The target is a bacterial CarD-like/TRCF RNAP-interacting domain-containing protein, possibly just one domain of it, and the binder is a 63-residue minibinder. All structures and binding outcomes described here are computed, not measured.

Target sequence: MNVKFKVGEKVIYPNHGIALIEEITQHTIEGKEKLFYSLRVLANNSLVMVPTANVKSVGLRNIISKRDVSKLYKILRNGNIETSSNWKGRFKENSTRMQSGSIYEAAEVLKCLFYLSQQKPLSYREKRMMERAKYLIVSEIAEVKKQPMEKVEEKIEKALNASLRLMTEH

Starting binder sequence: MKIYKKGLYKIQAFSKGEVYILAKEVEKDLNEKEMIQFTRELFLDLFGVKDFDLDTLKIEKLN

Folding the sequences together gives this model.
Amino acid sequence: MNVKFKVGEKVIYPNHGIALIEEITQHTIEGKEKLFYSLRVLANNSLVMVPTANVKSVGLRNIISKRDVSKLYKILRNGNIETSSNWKGRFKENSTRMQSGSIYEAAEVLKCLFYLSQQKPLSYREKRMMERAKYLIVSEIAEVKKQPMEKVEEKIEKALNASLRLMTEH
Amino acid sequence: MKIYKKGLYKIQAFSKGEVYILAKEVEKDLNEKEMIQFTRELFLDLFGVKDFDLDTLKIEKLN
């Protein structure tokens, strides 16, 4: 099996954000030698080990491009906010989106929860999910653009408010 | 009666034929029950694993 990522590379760990590949190590598991990425999850400094053969099934991906960042801002401000179904169905759907590892799915979750938070207080679980979605988006953009997270967060909130205004004005 | 002293630990277990490994700072002394619960919370958070095979659980303090 080819090794997809190299030591020193930053990748995205689904639902947790940026992880640094600190080393590639060999471990003998049940008499068989397997290669592992040692990943440092930057949000909480956890060390996670992923078999190199399981990169795709775990959902590790490269950090997005600057062009993708521009596309992401357009999506965040576009006024298309899906608030489907009742709370139970909506929460399950948003949870699935968060687990996908897609920053665009996280953006849809953020837009949905931001809109709902303007209508009434979110539940504790929804508030935590919104905070996580915002963190995932802000932290990845900050890495790509080499900007402070505070500056990126301001831009994200401005985009979300623009989206809200477009939705509610019509 | 096992006590896990505060420190950095490597934690390994299997779930559904897959091995999961992490290293995490334990911020206070934990008894065995607390350490297993701590591990369950970590595996759920980091790997999305609700249940792991307890008989495969290996916990090693790192230096």

The binder's second strand pairs with a target strand, through backbone hydrogen bonds from binder I21 to target M49 and from binder A23 to target L47. Along this strand, V19 rests against the target's F36, I21 against its F36 and M49, and A23 against its L47, while E18 and K24 hydrogen-bond to the target's N54 and S46. From the binder's first strand, F14 meets target I29 and E30.

The binder's helix supplies the rest. D45 and L46 make backbone hydrogen bonds to target H16 and Y13 respectively, L46 nestles among target H16, S46 and V48, and F47 also leans on target V48. All substitutions below are in the binder, and the starting design is the first running best.

## Variant 1: L22R

Grafting L22R onto the running best loosens its predicted grip on the target. Binder L22, on the second strand, only grazes target L47 and V48, and with arginine the complex can no longer be modelled reliably. A long, charged side chain may be a poor neighbour for these nonpolar residues.

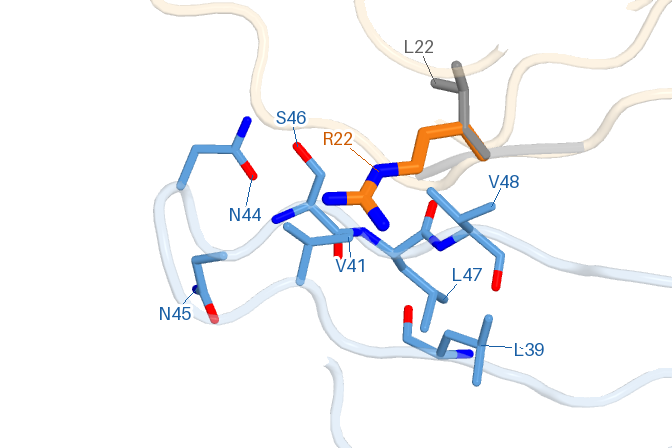
L22R laid onto the earlier design's pose near target S46, L47 and V48, with the old side chain gray, the new one orange and target residues blue. Each close-up shows one of several predicted models, with close polar atoms joined by dashes; the text follows the consensus of the predictions, so the two can differ.

## Variant 2: K24R and D45L

With K24R and D45L together, the computed outcome is negative for binding. Binder K24 had hydrogen-bonded to target S46, and D45 had a backbone hydrogen bond to target H16. The variant has no dependable pose, and neither substitution can be blamed alone.

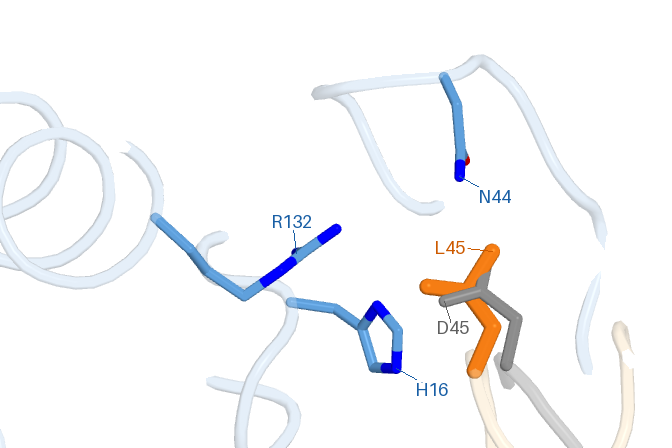
D45L beside target H16, N44 and R132.

## Variant 3: F14I and L22S

F14I and L22S come next, and predicted binding holds roughly steady. They shrink the binder side chains facing target I29 and E30 and target L47 and V48, respectively. The pose is uncertain, so the new contacts cannot be read, and the starting design stays.

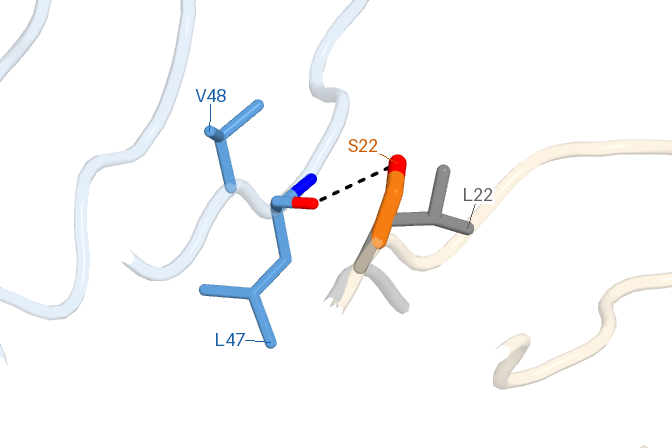
L22S beside target L47 and V48.

## Variant 4: L22V

Grafting L22V onto the running best leaves its modelled grip about the same. Valine brushes target L47 and V48 as lightly as leucine does. Trading one marginal nonpolar contact for another appears to make little difference, and the substitution is not kept.

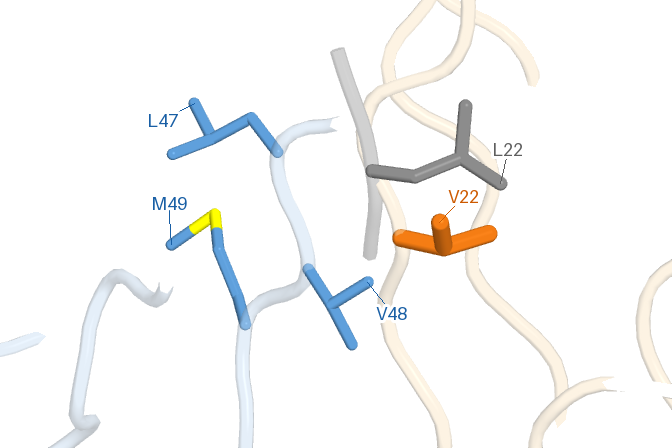
L22V near target L47, V48 and M49.

## Variant 5: F14T

For F14T, the computed outcome is essentially flat. Threonine makes no lasting contact where phenylalanine lay against target I29 and E30, and binder V19 also loses touch with target F36. Since this costs so little, the aromatic ring probably contributes little to the starting interface.

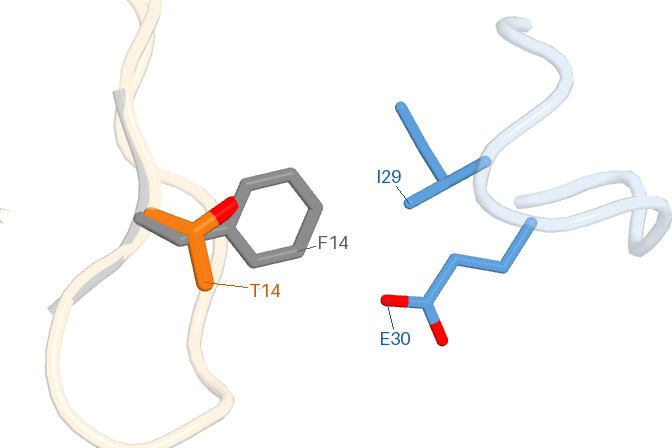
F14T near target I29 and E30.

## Variant 6: I21T and L46P

Next are I21T and L46P, and predicted binding worsens. Both replaced residues had combined nonpolar packing with a backbone hydrogen bond, binder I21 to target M49 and binder L46 to target Y13. Threonine offers less nonpolar surface and proline can distort a helix, so either could be responsible. No reliable pose emerges to settle it.

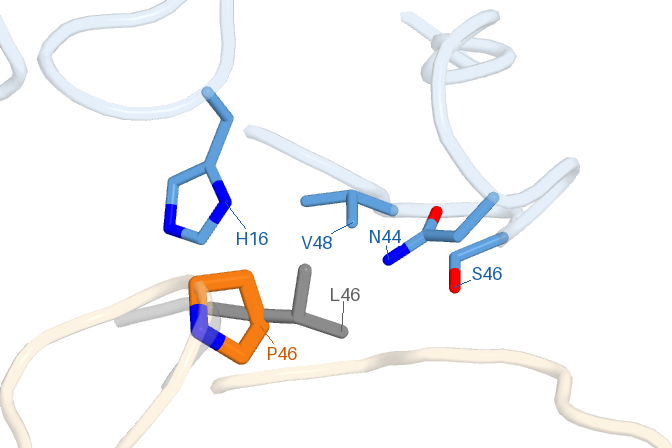
L46P laid onto the earlier design's pose, among target H16, N44, S46 and V48.

## Variant 7: F14M

Adding F14M to the running best leaves its predicted grip largely unchanged. The pose is too uncertain to say whether methionine takes over the ring's contact with target I29 and E30. The starting design remains the running best.

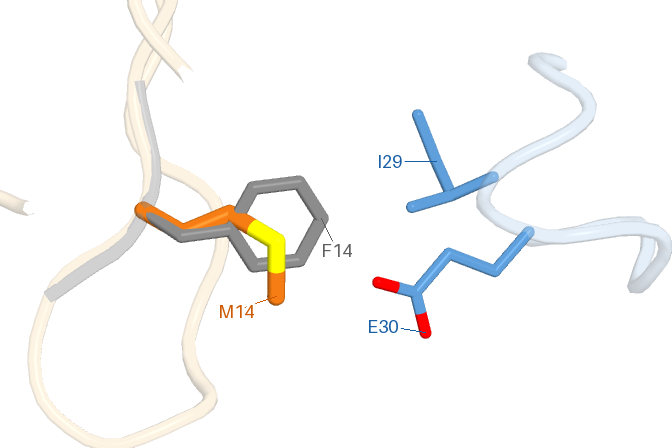
F14M laid onto the earlier design's pose beside target I29 and E30.

## Variant 8: I21M

For I21M, the computed outcome is strongly positive for binding. Methionine keeps the backbone pairing with target M49 and the packing against target F36 and M49, and it also reaches target H27. Its longer, unbranched side chain plausibly covers a part of this patch that isoleucine cannot. I21M is carried forward.

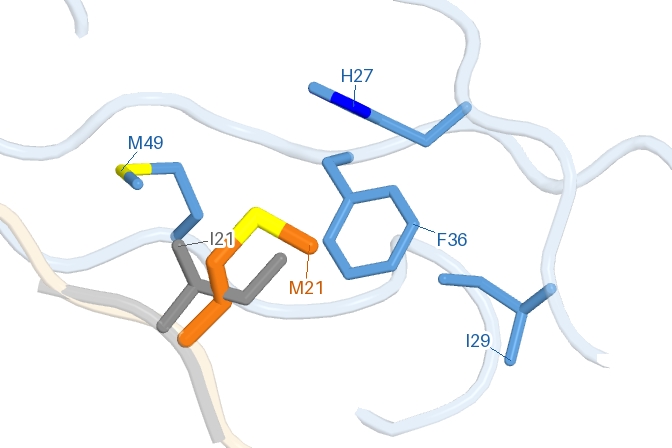
I21M among target H27, I29, F36 and M49.

## Variant 9: K24Y

The substitution here is K24Y, and predicted binding worsens sharply. Binder K24 had hydrogen-bonded to target S46, whereas the tyrosine lies against target I29 and F36 and hydrogen-bonds to target K34. These contacts belong to a different pose of the binder, so they are not additions to the existing interface.

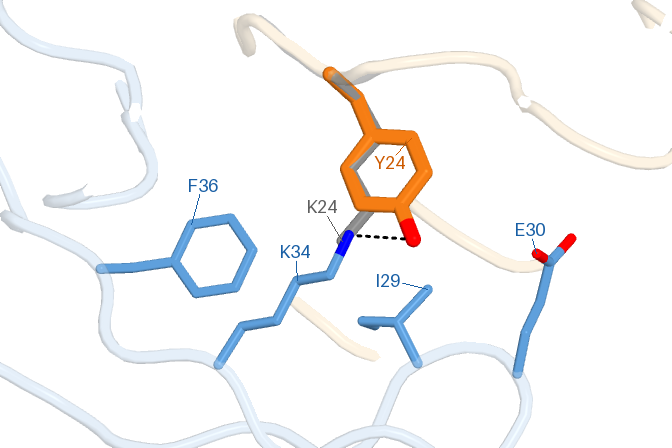
K24Y with the old binder laid onto the new pose, near target I29, E30, K34 and F36.

## Variant 10: F14W

Grafting F14W onto the running best greatly loosens its predicted grip. Phenylalanine sat against target I29 and E30, but the tryptophan variant cannot be placed with confidence. Smaller residues were tolerated here in the starting design, which suggests that the double ring is too bulky.

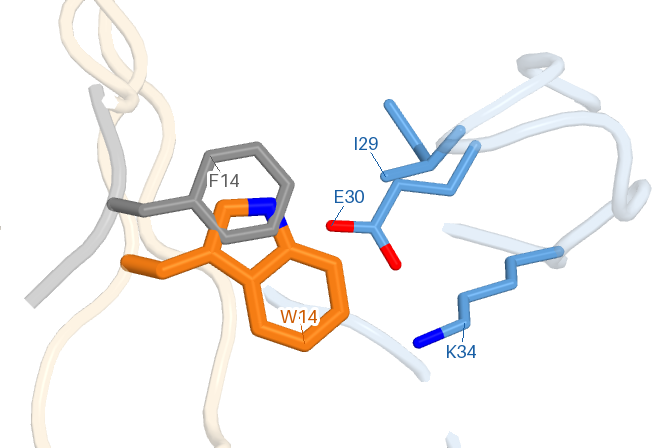
F14W near target I29, E30 and K34.

## Variant 11: L46M

For L46M, the computed outcome is positive for binding. The backbone hydrogen bond to target Y13 persists, while the side chain, which in the running best touches target S46 and V48, now lies against target H16. Binder L22 also settles against target V48. The flexible methionine may let helix and strand seat better together, and it joins M21 in the running best.

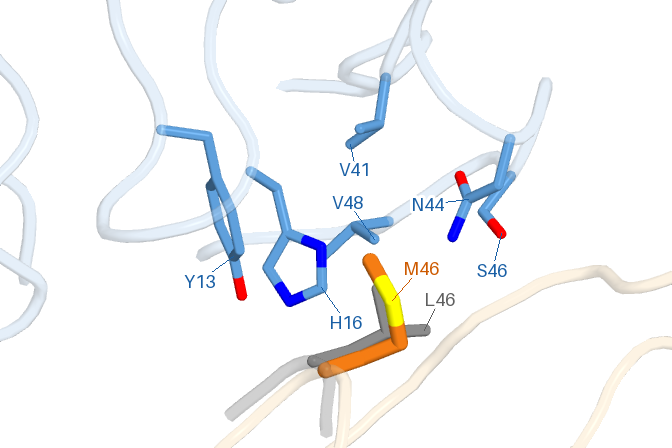
L46M among target Y13, H16, V41, S46 and V48.

## Variant 12: K10Y and L22M

With K10Y and L22M, predicted binding worsens. In the running best, K10 on the binder's first strand rests against target M49, and tyrosine does likewise. Binder M22 meets target V48 just as leucine did. The contacts do not explain the loss, and the pair is dropped.

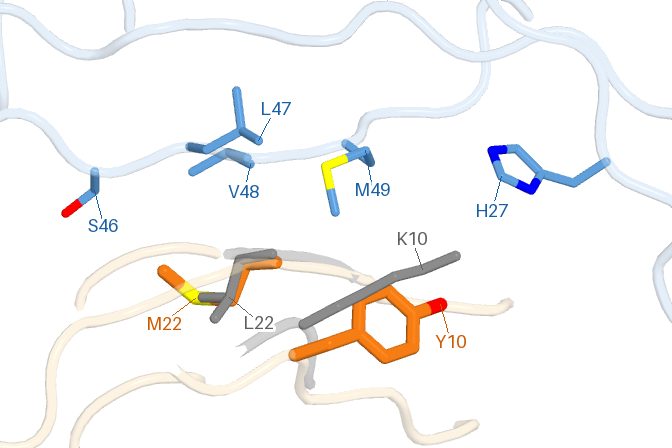
L22M and K10Y near target H27, L47, V48 and M49.

## Variant 13: A23V

Adding A23V leaves the running best's modelled grip about where it was. Valine preserves the backbone pairing and packing with target L47 and extends to target M49. There seems to be room for more than alanine, but the added contact brings no clear gain, and A23V is not kept.

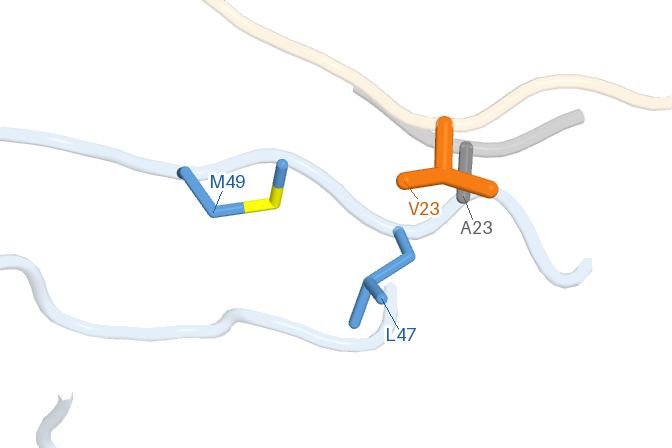
A23V beside target L47 and M49.

## Variant 14: F47Y

For F47Y, the computed outcome is strongly negative for binding. Tyrosine keeps this helix position's contact with target V48 and adds a hydrogen bond to the backbone of target M49. Because target M49 also pairs with binder M21, the hydroxyl may crowd the strand junction, or cost more to strip of water than its bond repays.

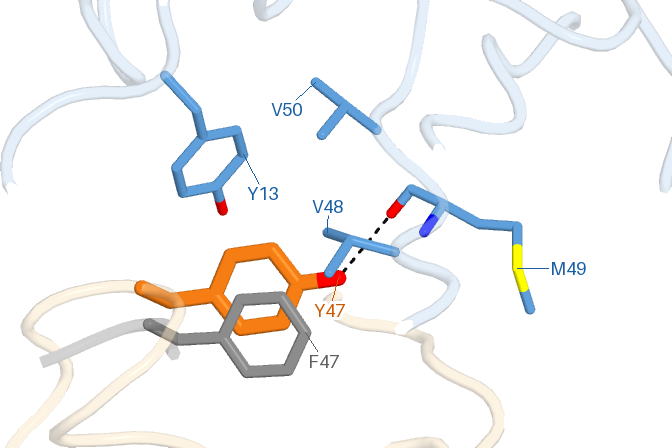
F47Y near target Y13, V48, M49 and V50.

## Variant 15: L22M and K24L

L22M returns alongside K24L, and predicted binding improves. Binder M22 retains the contact with target V48, while L24 gives up the hydrogen bond to target S46 and finds no stable partner. The contacts do not account for the gain. L22M has now appeared in both a losing and a winning pair, but neither substitution is tested alone. Both are carried forward.

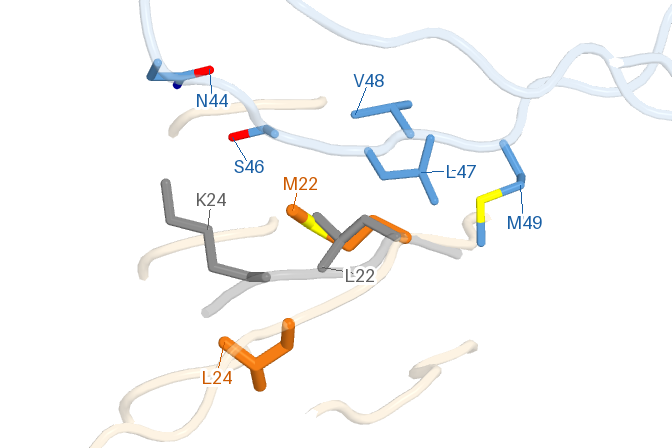
L22M and K24L near target N44, S46, L47, V48 and M49.

## Variant 16: A23V and M46L

Grafting A23V and M46L onto the running best greatly loosens its predicted grip, and no trustworthy pose remains. Binder A23 had paired with target L47, while M46 had its backbone bond to target Y13 and by now touched target H16, V41 and S46. A23V alone was neutral earlier and L46M alone helped, so the return to leucine is the likelier cause, although the background has since changed.

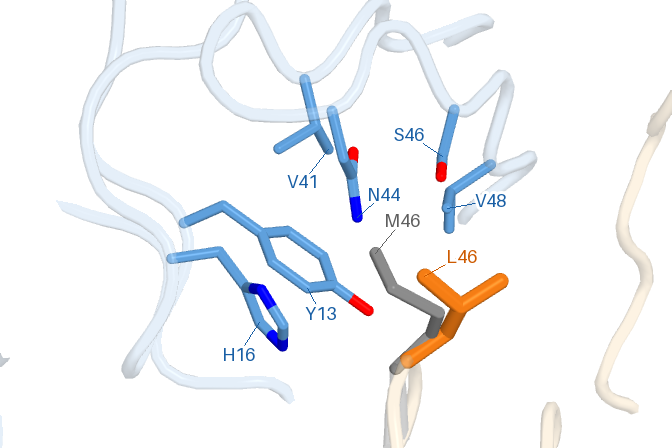
M46L laid onto the earlier design's pose, among target Y13, H16, V41, S46 and V48.

## Variant 17: F14M and A23Q

For F14M with A23Q, the computed outcome is positive for binding. Binder Q23 keeps the backbone pairing and packing with target L47 and reaches target M49, while M14 only skims target I29 and E30. Binder K10 loses its contact with target M49, and binder M46 its contact with target V41.

F14M was neutral in the starting design, which hints at a role for glutamine without isolating it. Valine also reached target M49 with no gain, so that contact alone is an unlikely explanation. Both substitutions are carried forward.

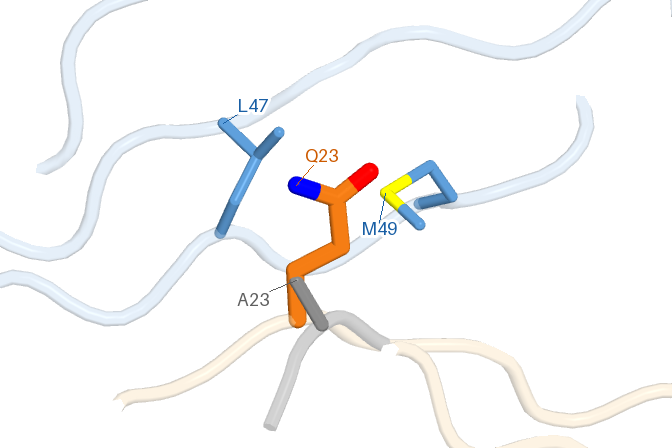
A23Q beside target L47 and M49.

## Variant 18: D45T

The substitution here is D45T, and predicted binding worsens sharply. In the running best, binder D45 forms a salt bridge with target R132 as well as its backbone hydrogen bond to target H16. Threonine keeps only the backbone bond. The lost charge pair is the probable cause, consistent with the decline in the earlier pair containing D45L.

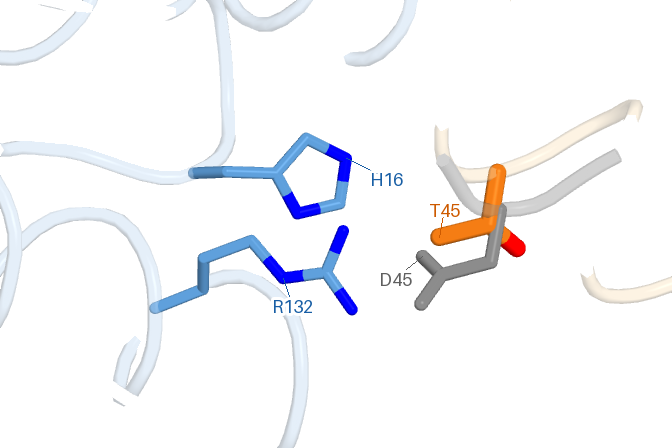
D45T beside target H16 and R132.

## The resulting design

The best design overall is variant 17, which carries F14M, I21M, L22M, A23Q, K24L and L46M. Its interface is modelled with confidence, and it is predicted to bind far better than the starting design.

Final binder sequence: MKIYKKGLYKIQAMSKGEVYMMQLEVEKDLNEKEMIQFTRELFLDMFGVKDFDLDTLKIEKLN

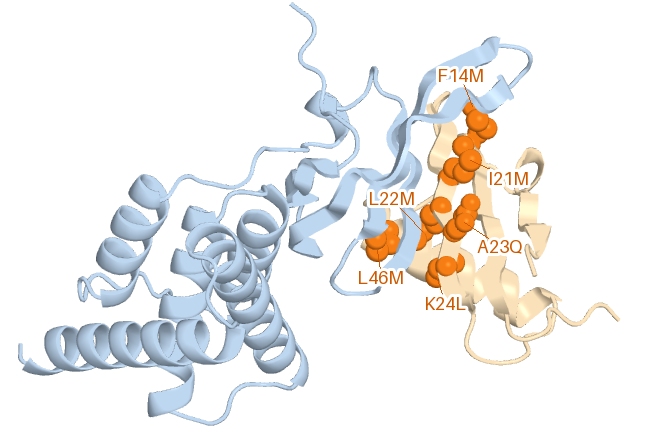
The whole final complex, with the target pale blue, the binder pale orange and the side chains that differ from the start as orange spheres.

## What this target wants

The predictions favor a binder strand whose positions 21 and 23 pair with the backbone of target M49 and L47. Position 21 does best with a long, flexible, nonpolar side chain, with methionine spanning target H27, F36 and M49. Position 22 suits an uncharged residue beside target V48, and position 23 accepts alanine, valine or the final design's glutamine. Binder V19 against target I29 and F36, and E18 bonded to target N54, complete the strand, though neither was varied.

On the binder's helix, the predictions favor aspartate at 45 opposite target R132, methionine at 46 against target H16, and phenylalanine at 47 against target V48. The ring at binder position 14 and the hydrogen bond from position 24 both appear dispensable.

The predictions disfavor tryptophan at binder position 14, arginine at 22, tyrosine at 24 or 47, and loss of the charge at 45. Proline at 46, threonine at 21, tyrosine at 10 and arginine at 24 are suspect, but appear only in losing pairs. An extra contact is no guarantee of better predicted binding, as the hydrogen bond from binder Y47 shows.